# Reading an antibody interface with an AbiEi antitoxin

The starting design is an antibody Fv set against a transcriptional regulator from the Microgenomates group, the AbiEi antitoxin of a type IV toxin–antitoxin system. All structures and binding changes here are computational predictions, not observations.

Target, possibly one domain of the protein: MKNLTYSLNKLPQTVFTTREIALILGETNSDIVKSKINYYVKRGEIFALRRGMYAKDSTFSECEMITKLYTPSYISFETILSKNGVVFQYDSRIHAASYLTREITVGTIKIYYKKIKAEILTNPMGIGYENYFPEATVERAFLDTIYCYGKRQFDNVEPIDFEKCEDMLSIYEEKITKEDIQSYAHNK

Starting design: VH: QVHLVQSGAEVKKPGASVKVSCKASGYTNIYYLIHWVRQAPGQRLEWMGWIDMYTGEARYSQKFQDRVTITRDTSASTAYMELSSLRSEDTAVYYCALIGDEEGMTAFDIWGQGTMVTVSS VL: DIVMTQSPDSLAVSLGERATINCKSSQNHLSSLILLLKFAWYQQKPGQPPKLLFYWASTRASGVPDRFSGSGSGTDFTLTISSLQAEDVAVYYCHQSFKGLQTFGGGTKVEIK

A model of the two together, with the target as the first chain:
Amino acid sequence: MKNLTYSLNKLPQTVFTTREIALILGETNSDIVKSKINYYVKRGEIFALRRGMYAKDSTFSECEMITKLYTPSYISFETILSKNGVVFQYDSRIHAASYLTREITVGTIKIYYKKIKAEILTNPMGIGYENYFPEATVERAFLDTIYCYGKRQFDNVEPIDFEKCEDMLSIYEEKITKEDIQSYAHNK
Amino acid sequence: QVHLVQSGAEVKKPGASVKVSCKASGYTNIYYLIHWVRQAPGQRLEWMGWIDMYTGEARYSQKFQDRVTITRDTSASTAYMELSSLRSEDTAVYYCALIGDEEGMTAFDIWGQGTMVTVSS
Amino acid sequence: DIVMTQSPDSLAVSLGERATINCKSSQNHLSSLILLLKFAWYQQKPGQPPKLLFYWASTRASGVPDRFSGSGSGTDFTLTISSLQAEDVAVYYCHQSFKGLQTFGGGTKVEIK
């Protein structure tokens, strides 16, 4: 039997699905994969987060879990805006763009999925994977917020590159205009 | 279908040792742990340790690590728990238990019938 | 180590009435750690080994009647019997595992009033 713990510890991700583990082990029989996973879970070497989803470590990336629960999805909105200093108000929920609107709690992690049009959801502009989960840039999160919730005031627009925002306007068709963006840029 | 069958009741004097066996039958998986849990009369359940039936590695709770030895016989699918330097407070029912193969199961869904160990003064 | 504190130590409930059993874990930090803490409830009748009722706090084990429910979040967990039956007279234990270490609560004895 391959040492699953050793194999996972070589990878940068912290959260894995059963299917991802099957690929890592090179095992096509789902019963064998599940048996191997359960053995390492029973030994306390990897950690079951829910059926079909596992962490390699007692500290794991919550955003990896969140973006694997409902796919496709990416981290956006208040979560990215707060991370970048655009909004100051605390929100304990982690916000993601998704194909559905749903508020859920997993353990103590509060998650808000906001439905966004499929053509936007699947567009890769302004979506990175540097932290091993799909994550909006501050510019993409700003535009997603305006698209889903309308124009509003933000606490600090200095981190936003409005030229990048203009470059992405075609994602949102006619719902966000260049004039909308320029009104925020004048306040910078 | 999976059963854990333990050895019979024991009566021991203080200072002696006891060795309890636990045979797993009807279980085709070779990658499993047998846990040992005891319960003194009217008291809570106490976890003592486990053995990995595949590797032979054992792990002990800190309370028991100086007095307990857990071993296995792979060919007999049998685990053994030996508790030494017995005292009257070691009078208890000793259980073996395992966590079954259901994906994500983390609790003891399979228990042995228990082995009463009486330490008489 | 984790300490599991059950309350009450015993309770007497009339047939058909609700019984509520509480368990508190001493683990009170790190939300991701709480997800990894595996919480279970067991029923134990005299002369028998424990029987699993719930794992993952609220996931019902096979054969457990619908009148039983498990809930909880953070460090506070609850087992509820919505309409007590005669066969529910037992001692109930909570259990939490973390990185292979196992901890049980002190038990709650449920009796018919």
């Amino acid at each position: 039997m391959k040492n699953l713990t050793y194999s996972l510890n070589k990878l940068p991700q912290t959260v894995f699905t059963t299917r991802e583990i099957a690929l890592i082990l090179g095992e096509t029989n789902s019963d064998i994969v599940k048996s191997k996973i359960n053995y390492y879970v029973k030994r306390g070497e990897i950690f079951a987060l829910r059926r079909g989803m596992y962490a390699k470590d007692s500290t794991f990336s919550e955003c990896e879990m969140i973006t694997k629960l409902y796919t496709p999805s990416y981290i956006s909105f208040e979560t990215i805006l707060s991370k970048n200093g655009v909004v100051f108000q605390y929100d304990s929920r982690i916000h993601a763009a998704s194909y559905l609107t749903r508020e859920i709690t997993v353990g103590t992690i509060k998650i808000y999925y906001k439905k966004i049009k499929a053509e936007i959801l699947t567009n890769p502009m302004g979506i990175g994977y540097e932290n091993y989960f799909p994550e909006a840039t501050v510019e993409r999160a700003f535009l997603d917020t305006i698209y889903c919730y309308g124009k509003r005031q933000f606490d600090n627009v200095e981190p936003i590159d409005f030229e990048k925002c203009e470059d992405m306007l075609s994602i949102y068709e006619e719902k966000i205009t260049k004039e909308d963006i320029q009104s925020y840029a004048h306040n910078k | 279908q999976v059963h854990l069958v333990q050895s019979g009741a024991e009566v021991k004097k203080p200072g002696a040792s006891v060795k309890v066996s636990c045979k797993a039958s009807g279980y085709t998986n070779i990658y499993y742990l047998i846990h040992w849990v005891r319960q003194a009369p009217g008291q809570r359940l106490e976890w003592m340790g486990w053995i990995d039936m595949y590797t032979g590695e054992a792990r002990y709770s800190q309370k028991f690590q100086d007095r307990v030895t857990i071993t296995r016989d792979t060919s007999a699918s049998t685990a053994y728990m030996e508790l030494s330097s017995l005292r009257s407070e070691d009078t208890a029912v000793y259980y073996c238990a395992l966590i079954g193969d259901e994906e994500g199961m983390t609790a003891f869904d399979i228990w042995g019938q228990g082995t009463m160990v009486t330490v008489s003064s | 180590d984790i300490v599991m504190t059950q309350s009450p130590d015993s309770l007497a409930v009339s047939l058909g009435e609700r019984a509520t059993i509480n368990c508190k874990s001493s683990q009170n930090h790190l939300s991701s750690l709480i997800l990894l803490l595996k919480f279970a409830w067991y029923q134990q009748k005299p002369g028998q080994p424990p029987k699993l009722l719930f794992y993952w706090a609220s996931t019902r084990a096979s054969g457990v009647p619908d009148r039983f429910s498990g809930s909880g979040s953070g460090t506070d967990f609850t087992l509820t019997i919505s309409s007590l039956q005669a066969e529910d007279v037992a001692v109930y234990y909570c259990h939490q595992s973390f990185k292979g270490l196992q901890t049980f609560g002190g038990g709650t004895k449920v009796e018919i009033k």

Numbering is sequential along each chain. Binder residues are marked VH or VL, and unmarked residues are the target's.

VH sits against a target helix. VH Tyr31 lies on Tyr39, VH Asp52 and VH Glu57 form salt bridges with Arg43, and CDR-H3 reaches Asn38, Lys42 and Arg51. On the VL side, CDR-L1 spreads over Phe47, Phe60 and Val106, while VL Trp56 covers the strand from Ala48 to Arg50. Each variant is compared with the parent, the best design up to that point.

## 1. VH Y31D

What happens when a CDR-H1 tyrosine becomes aspartate? VH Y31D is inferior by the score. Either side chain touches Tyr39, but a small carboxylate is probably a poorer partner for that ring. Elsewhere, VH Ile99 loses its backbone hydrogen bond to Lys42, while VH Gly104 gains one to Asn38.

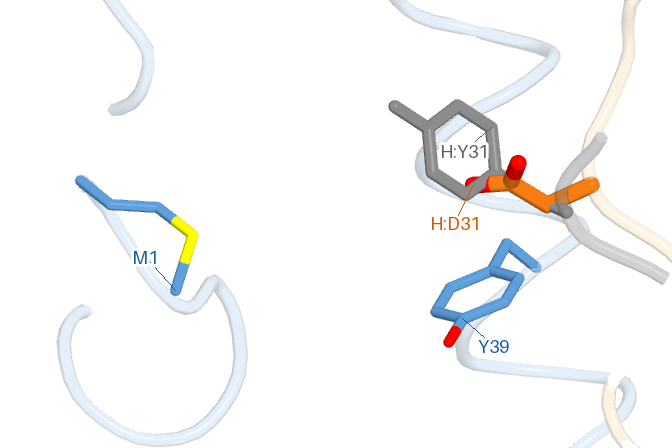
VH Y31D with target Met1 and Tyr39, showing the old side chain in gray, the new one in orange and target residues in blue. Each close-up shows one of several predicted models, with close polar atoms joined by dashes; only those that persist from model to model count as bonds in the text.

## 2. VL G100L

How does leucine fare in place of a CDR-L3 glycine? VL G100L gives a predicted loss. Neither residue keeps contact with the target, though VH Leu33 comes away from Lys42. The loop may need glycine's backbone freedom, but the contacts do not establish a cause.

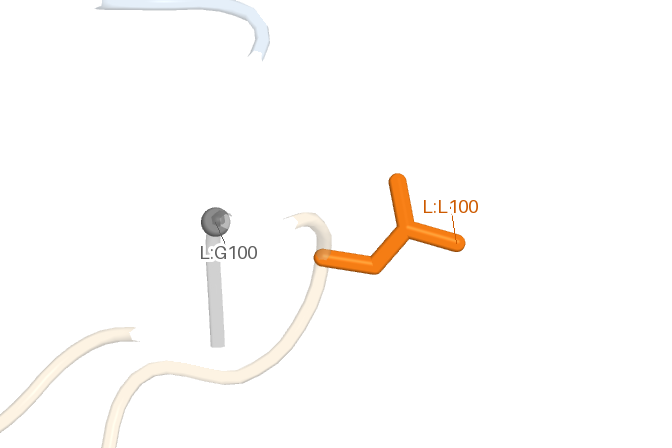
VL G100L, with no target residue near enough to draw.

## 3. VL L37R

What does arginine do in place of a CDR-L1 leucine? VL L37R brings a predicted gain and enters the parent. The leucine had no lasting contact, whereas arginine rests against Leu49 and hydrogen-bonds to its backbone. Its length and hydrogen-bond donors seem suited to this strand. VL Leu33 also settles onto Phe60 and Ile109, and VH Gly104 bonds to Asn38.

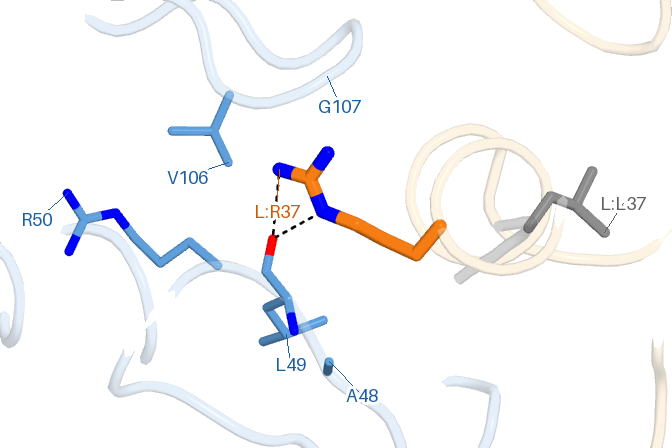
VL L37R with target Ala48, Leu49, Arg50, Val106 and Gly107.

## 4. VH N29S

Does it matter if this asparagine shrinks to serine? VH N29S is about level by the score, so the parent stands. Asparagine only grazes Ser35 and Lys42, and serine grazes just Ser35. Little seems to depend on such marginal contact.

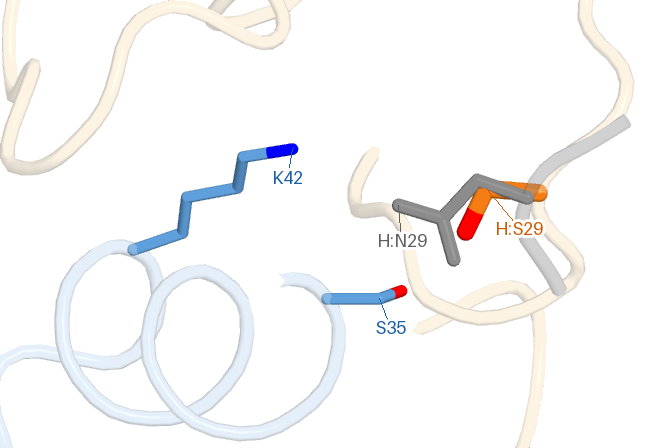
VH N29S with target Ser35 and Lys42.

## 5. VH Y31I + VL I34F

What if one chain gives up a ring and the other acquires one? VH Y31I + VL I34F is inferior by the score. VH Ile31 loses the tyrosine's contacts with Met1 and Tyr39. VL Phe34 keeps Phe47 and Ser58 but misses Phe60. Although VH Tyr32 now engages Ser35 and Tyr39, CDR-H3 loses backbone hydrogen bonds to Asn38 and Lys42. Either substitution could be responsible.

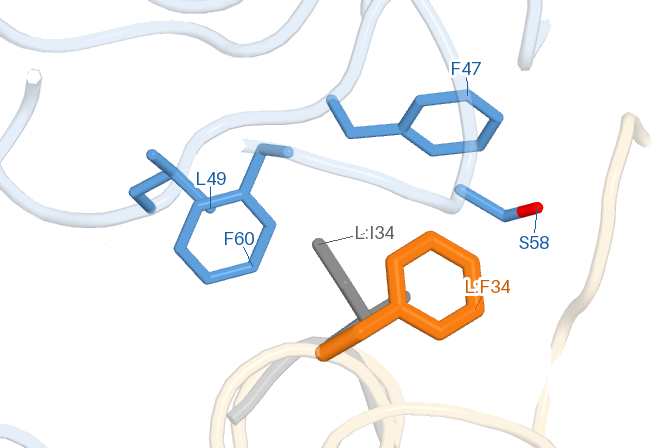
VL I34F with target Phe47, Leu49, Ser58 and Phe60.

## 6. VL L35A

What follows from trimming a CDR-L1 leucine to alanine? VL L35A is superior by the score and is carried forward. In the current parent this leucine no longer holds the target, and alanine does not either. The change appears nearby: VL Ser31 gains a backbone-to-backbone hydrogen bond with Ser58 and contact with Phe60, while VL Ser32 eases off Thr108. Removing idle bulk may let the loop seat differently.

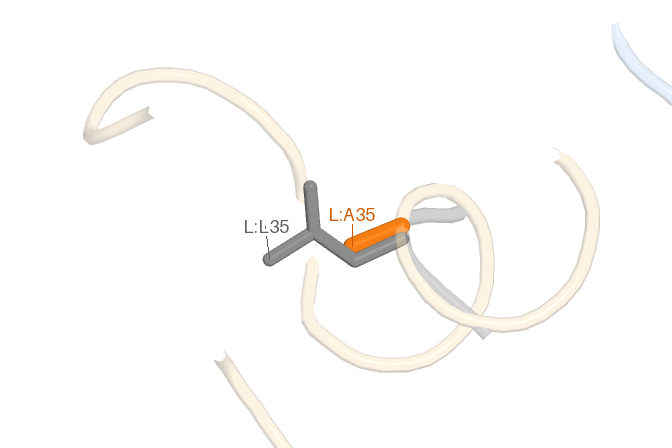
VL L35A, with no target residue within drawing range.

## 7. VL R37L

With that alanine present, what if VL position 37 returns to leucine? The result of VL R37L is a predicted loss. Leucine touches Leu49, but its side chain cannot hydrogen-bond to the backbone there. VL Ser31 also lets go of Ser58 and Phe60. Arginine is thus preferred in both backgrounds, plausibly because its bond anchors the loop.

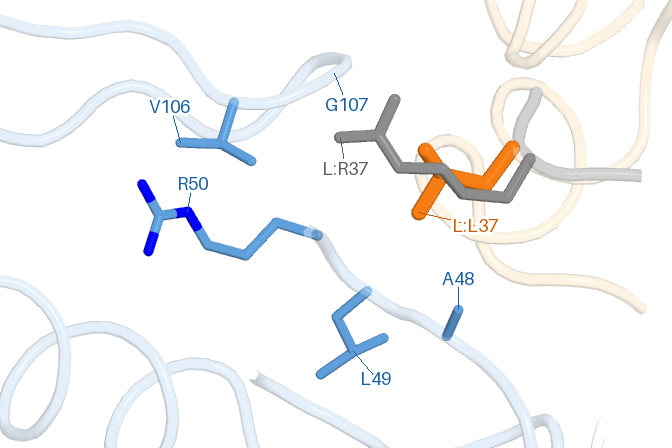
VL R37L with target Ala48, Leu49, Arg50, Val106 and Gly107.

## 8. VH E103D + VL I34L

How do two conservative substitutions fare together? VH E103D + VL I34L produces a predicted loss. VH Glu103 lay against Arg51 and hydrogen-bonded to Tyr54 and the Gly52 backbone. Aspartate, one carbon shorter, merely brushes Arg51. VL Leu34 retains Phe47, Ser58 and Phe60 but drops Leu49, and VL Ser31 loses its hold. Reach and branching may both matter, though this pair cannot separate them.

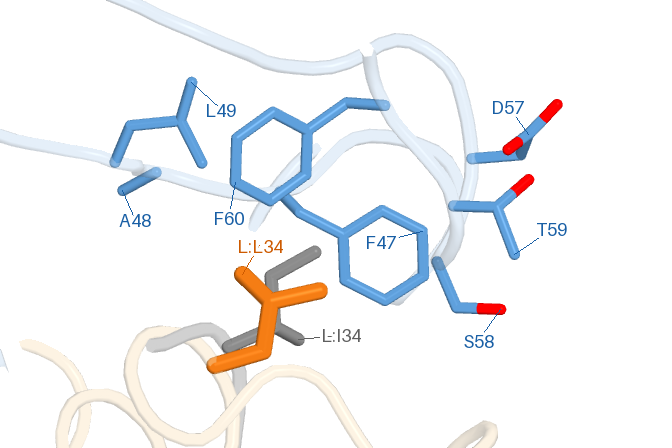
VL I34L with target Phe47, Leu49, Ser58, Phe60 and neighboring residues.

## 9. VL S31V

What does valine make of a serine's place in CDR-L1? By the score, VL S31V is inferior. Valine contacts Ser58, Thr59 and Phe60, but the backbone hydrogen bond with Ser58 disappears, and VL Ile34 leaves Leu49. A branched side chain probably keeps the two backbones from pairing.

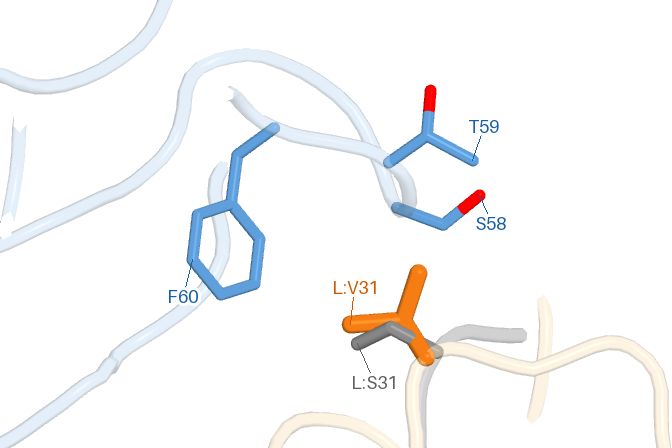
VL S31V with target Ser58, Thr59 and Phe60.

## 10. VH Y54I + VL S32P

What comes of isoleucine in CDR-H2 alongside proline in CDR-L1? VH Y54I + VL S32P leaves predicted binding essentially unchanged and is not kept. VH Tyr54 only skimmed Met1 and Tyr39, and isoleucine makes no stable contact. Proline grazes Thr108 just as serine did. Both positions look peripheral, although opposing effects could cancel.

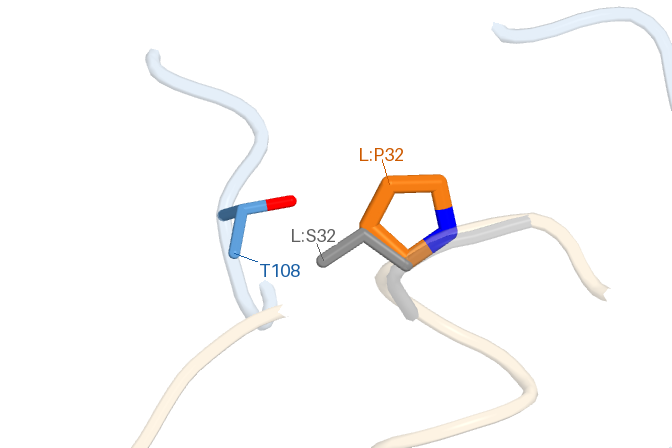
VL S32P with target Thr108.

## 11. VH D52Y

What if a CDR-H2 aspartate becomes tyrosine? VH D52Y is far inferior by the score. Aspartate sat against Tyr39, hydrogen-bonded to it and formed a salt bridge with Arg43. The variant cannot be placed reliably on the target, so its contacts are unknown. Losing the charge and adding a bulky ring are both plausible causes.

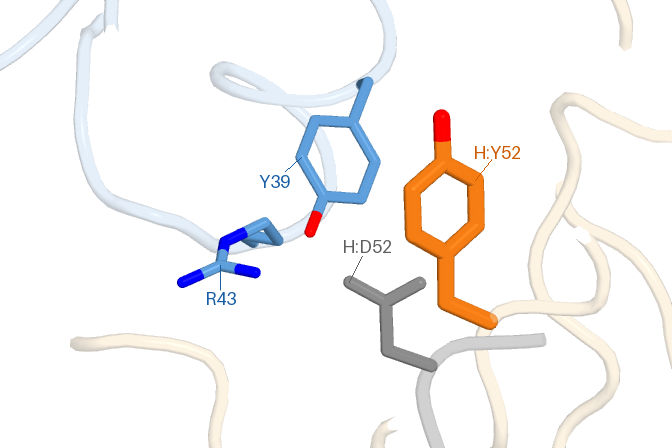
VH D52Y with target Tyr39 and Arg43.

## 12. VH D52V + VH Y54R

How about valine there, with arginine two positions along? VH D52V + VH Y54R gives a large predicted loss. Valine still touches Tyr39 but makes neither the hydrogen bond nor the salt bridge, and VH Arg54 scarcely reaches Met1. CDR-H3 also loses a backbone bond to Lys42. The arginine may contribute, but both variants lacking VH Asp52 fall steeply, which points to its carboxylate.

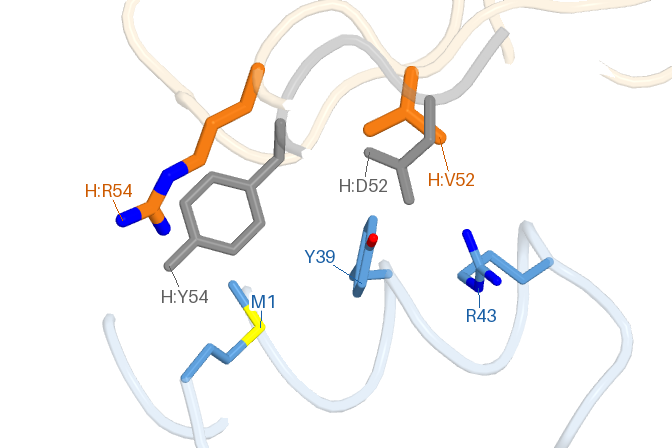
VH D52V + VH Y54R with target Met1, Tyr39 and Arg43.

## 13. VL F98V

What difference does valine make in place of a CDR-L3 phenylalanine? VL F98V roughly ties with the parent by the score, and phenylalanine stays. Neither side chain engages the target consistently, so the ring apparently adds little.

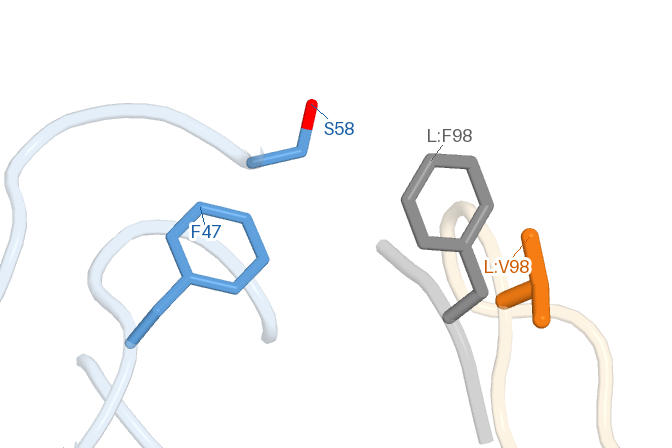
VL F98V with target Phe47 and Ser58.

## 14. VL L33W

What happens when this leucine grows into tryptophan? VL L33W yields a predicted loss. Tryptophan keeps leucine's partners, Leu49, Phe60, Val106 and Ile109, and adds Glu62, Met65 and Ile111. However, VL Ser31 loses its backbone bond with Ser58, and VL Trp56 leaves Arg50. The larger ring may buy its extra contact by displacing the loop.

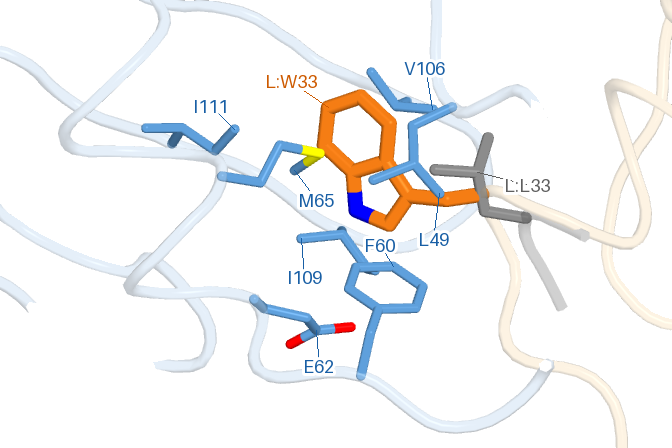
VL L33W with target Leu49, Phe60, Glu62, Met65, Val106, Ile109 and Ile111.

## 15. VL L30W + VL L33N

And asparagine at that position, with tryptophan earlier in the loop? VL L30W + VL L33N is far inferior by the score. VL Trp30 touches Ser58, as leucine did. VL Asn33 hydrogen-bonds to the backbones of Leu49 and Gly107 but gives up leucine's hydrophobic packing. A polar amide probably suits this nonpolar patch poorly, though the tryptophan's share is unknown.

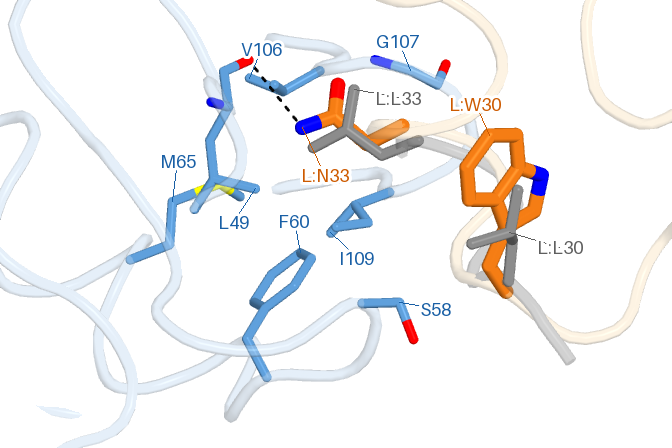
VL L30W + VL L33N with target Leu49, Ser58, Phe60, Val106, Gly107 and Ile109.

## 16. VL L30E + VL K99R

What about glutamate in CDR-L1 together with arginine in CDR-L3? VL L30E + VL K99R earns a predicted gain and becomes the parent. Glutamate preserves leucine's contact with Ser58, and neither residue at VL position 99 holds the target. Elsewhere, VL Lys38 loses contact with Phe47. These contacts do not explain the gain, and neither substitution can be credited alone.

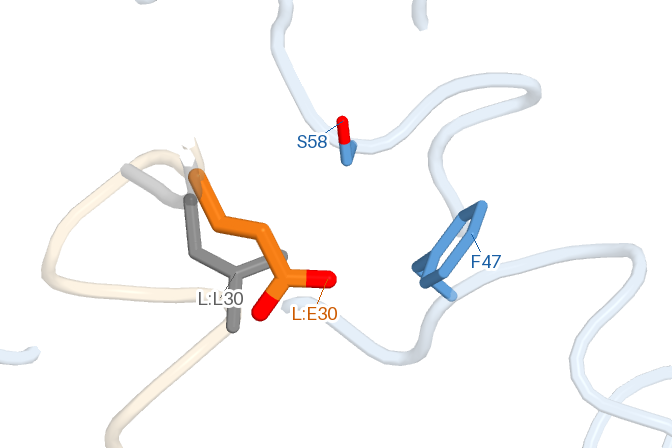
VL L30E with target Phe47 and Ser58.

## The resulting design

The best design overall carries VL L30E + VL L35A + VL L37R + VL K99R, with VH unchanged. It is far superior to the start by the score, and its interface is modelled with confidence.

Final design: VH: QVHLVQSGAEVKKPGASVKVSCKASGYTNIYYLIHWVRQAPGQRLEWMGWIDMYTGEARYSQKFQDRVTITRDTSASTAYMELSSLRSEDTAVYYCALIGDEEGMTAFDIWGQGTMVTVSS VL: DIVMTQSPDSLAVSLGERATINCKSSQNHESSLIALRKFAWYQQKPGQPPKLLFYWASTRASGVPDRFSGSGSGTDFTLTISSLQAEDVAVYYCHQSFRGLQTFGGGTKVEIK

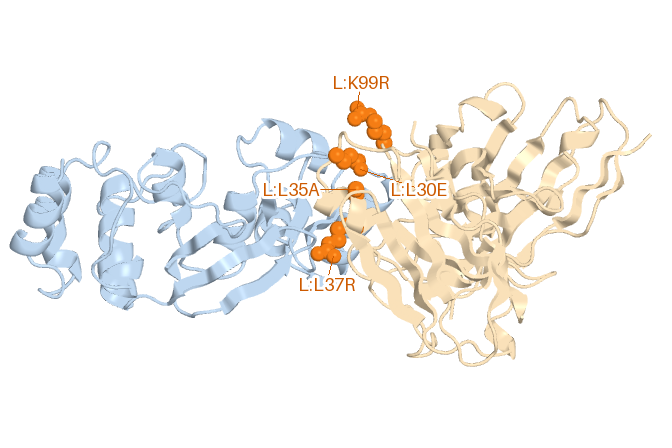
The final complex, with the target in pale blue, the binder in pale orange and side chains that differ from the start as orange spheres.

## What this target wants

At the target helix, the predictions favor aspartate at VH 52, bonding to Tyr39 and Arg43, and tyrosine at VH 31, lying against Tyr39. CDR-H3 adds backbone bonds to Asn38 and Lys42, and a salt bridge from VH Asp101 to Lys42. Glutamate's reach toward Gly52 and Tyr54 appears useful at VH 103, though it was only changed as part of a pair.

Across the strands and adjoining loop, they favor a medium-sized hydrophobic side chain at VL 33, with leucine fitting among Leu49, Phe60, Val106 and Ile109. Isoleucine appears to suit VL 34 in the same way. Arginine at VL 37 and a small serine at VL 31 secure hydrogen bonds to the target backbone, and alanine at VL 35 seems to give the loop room. VL Glu30 and VL Arg99 are supported only together.

The predictions argue against removing the VH 52 carboxylate, putting a bulky or polar residue at VL 33, or replacing VL Gly100 with leucine. Added contact is a poor trade here when it costs the backbone pairing with Ser58.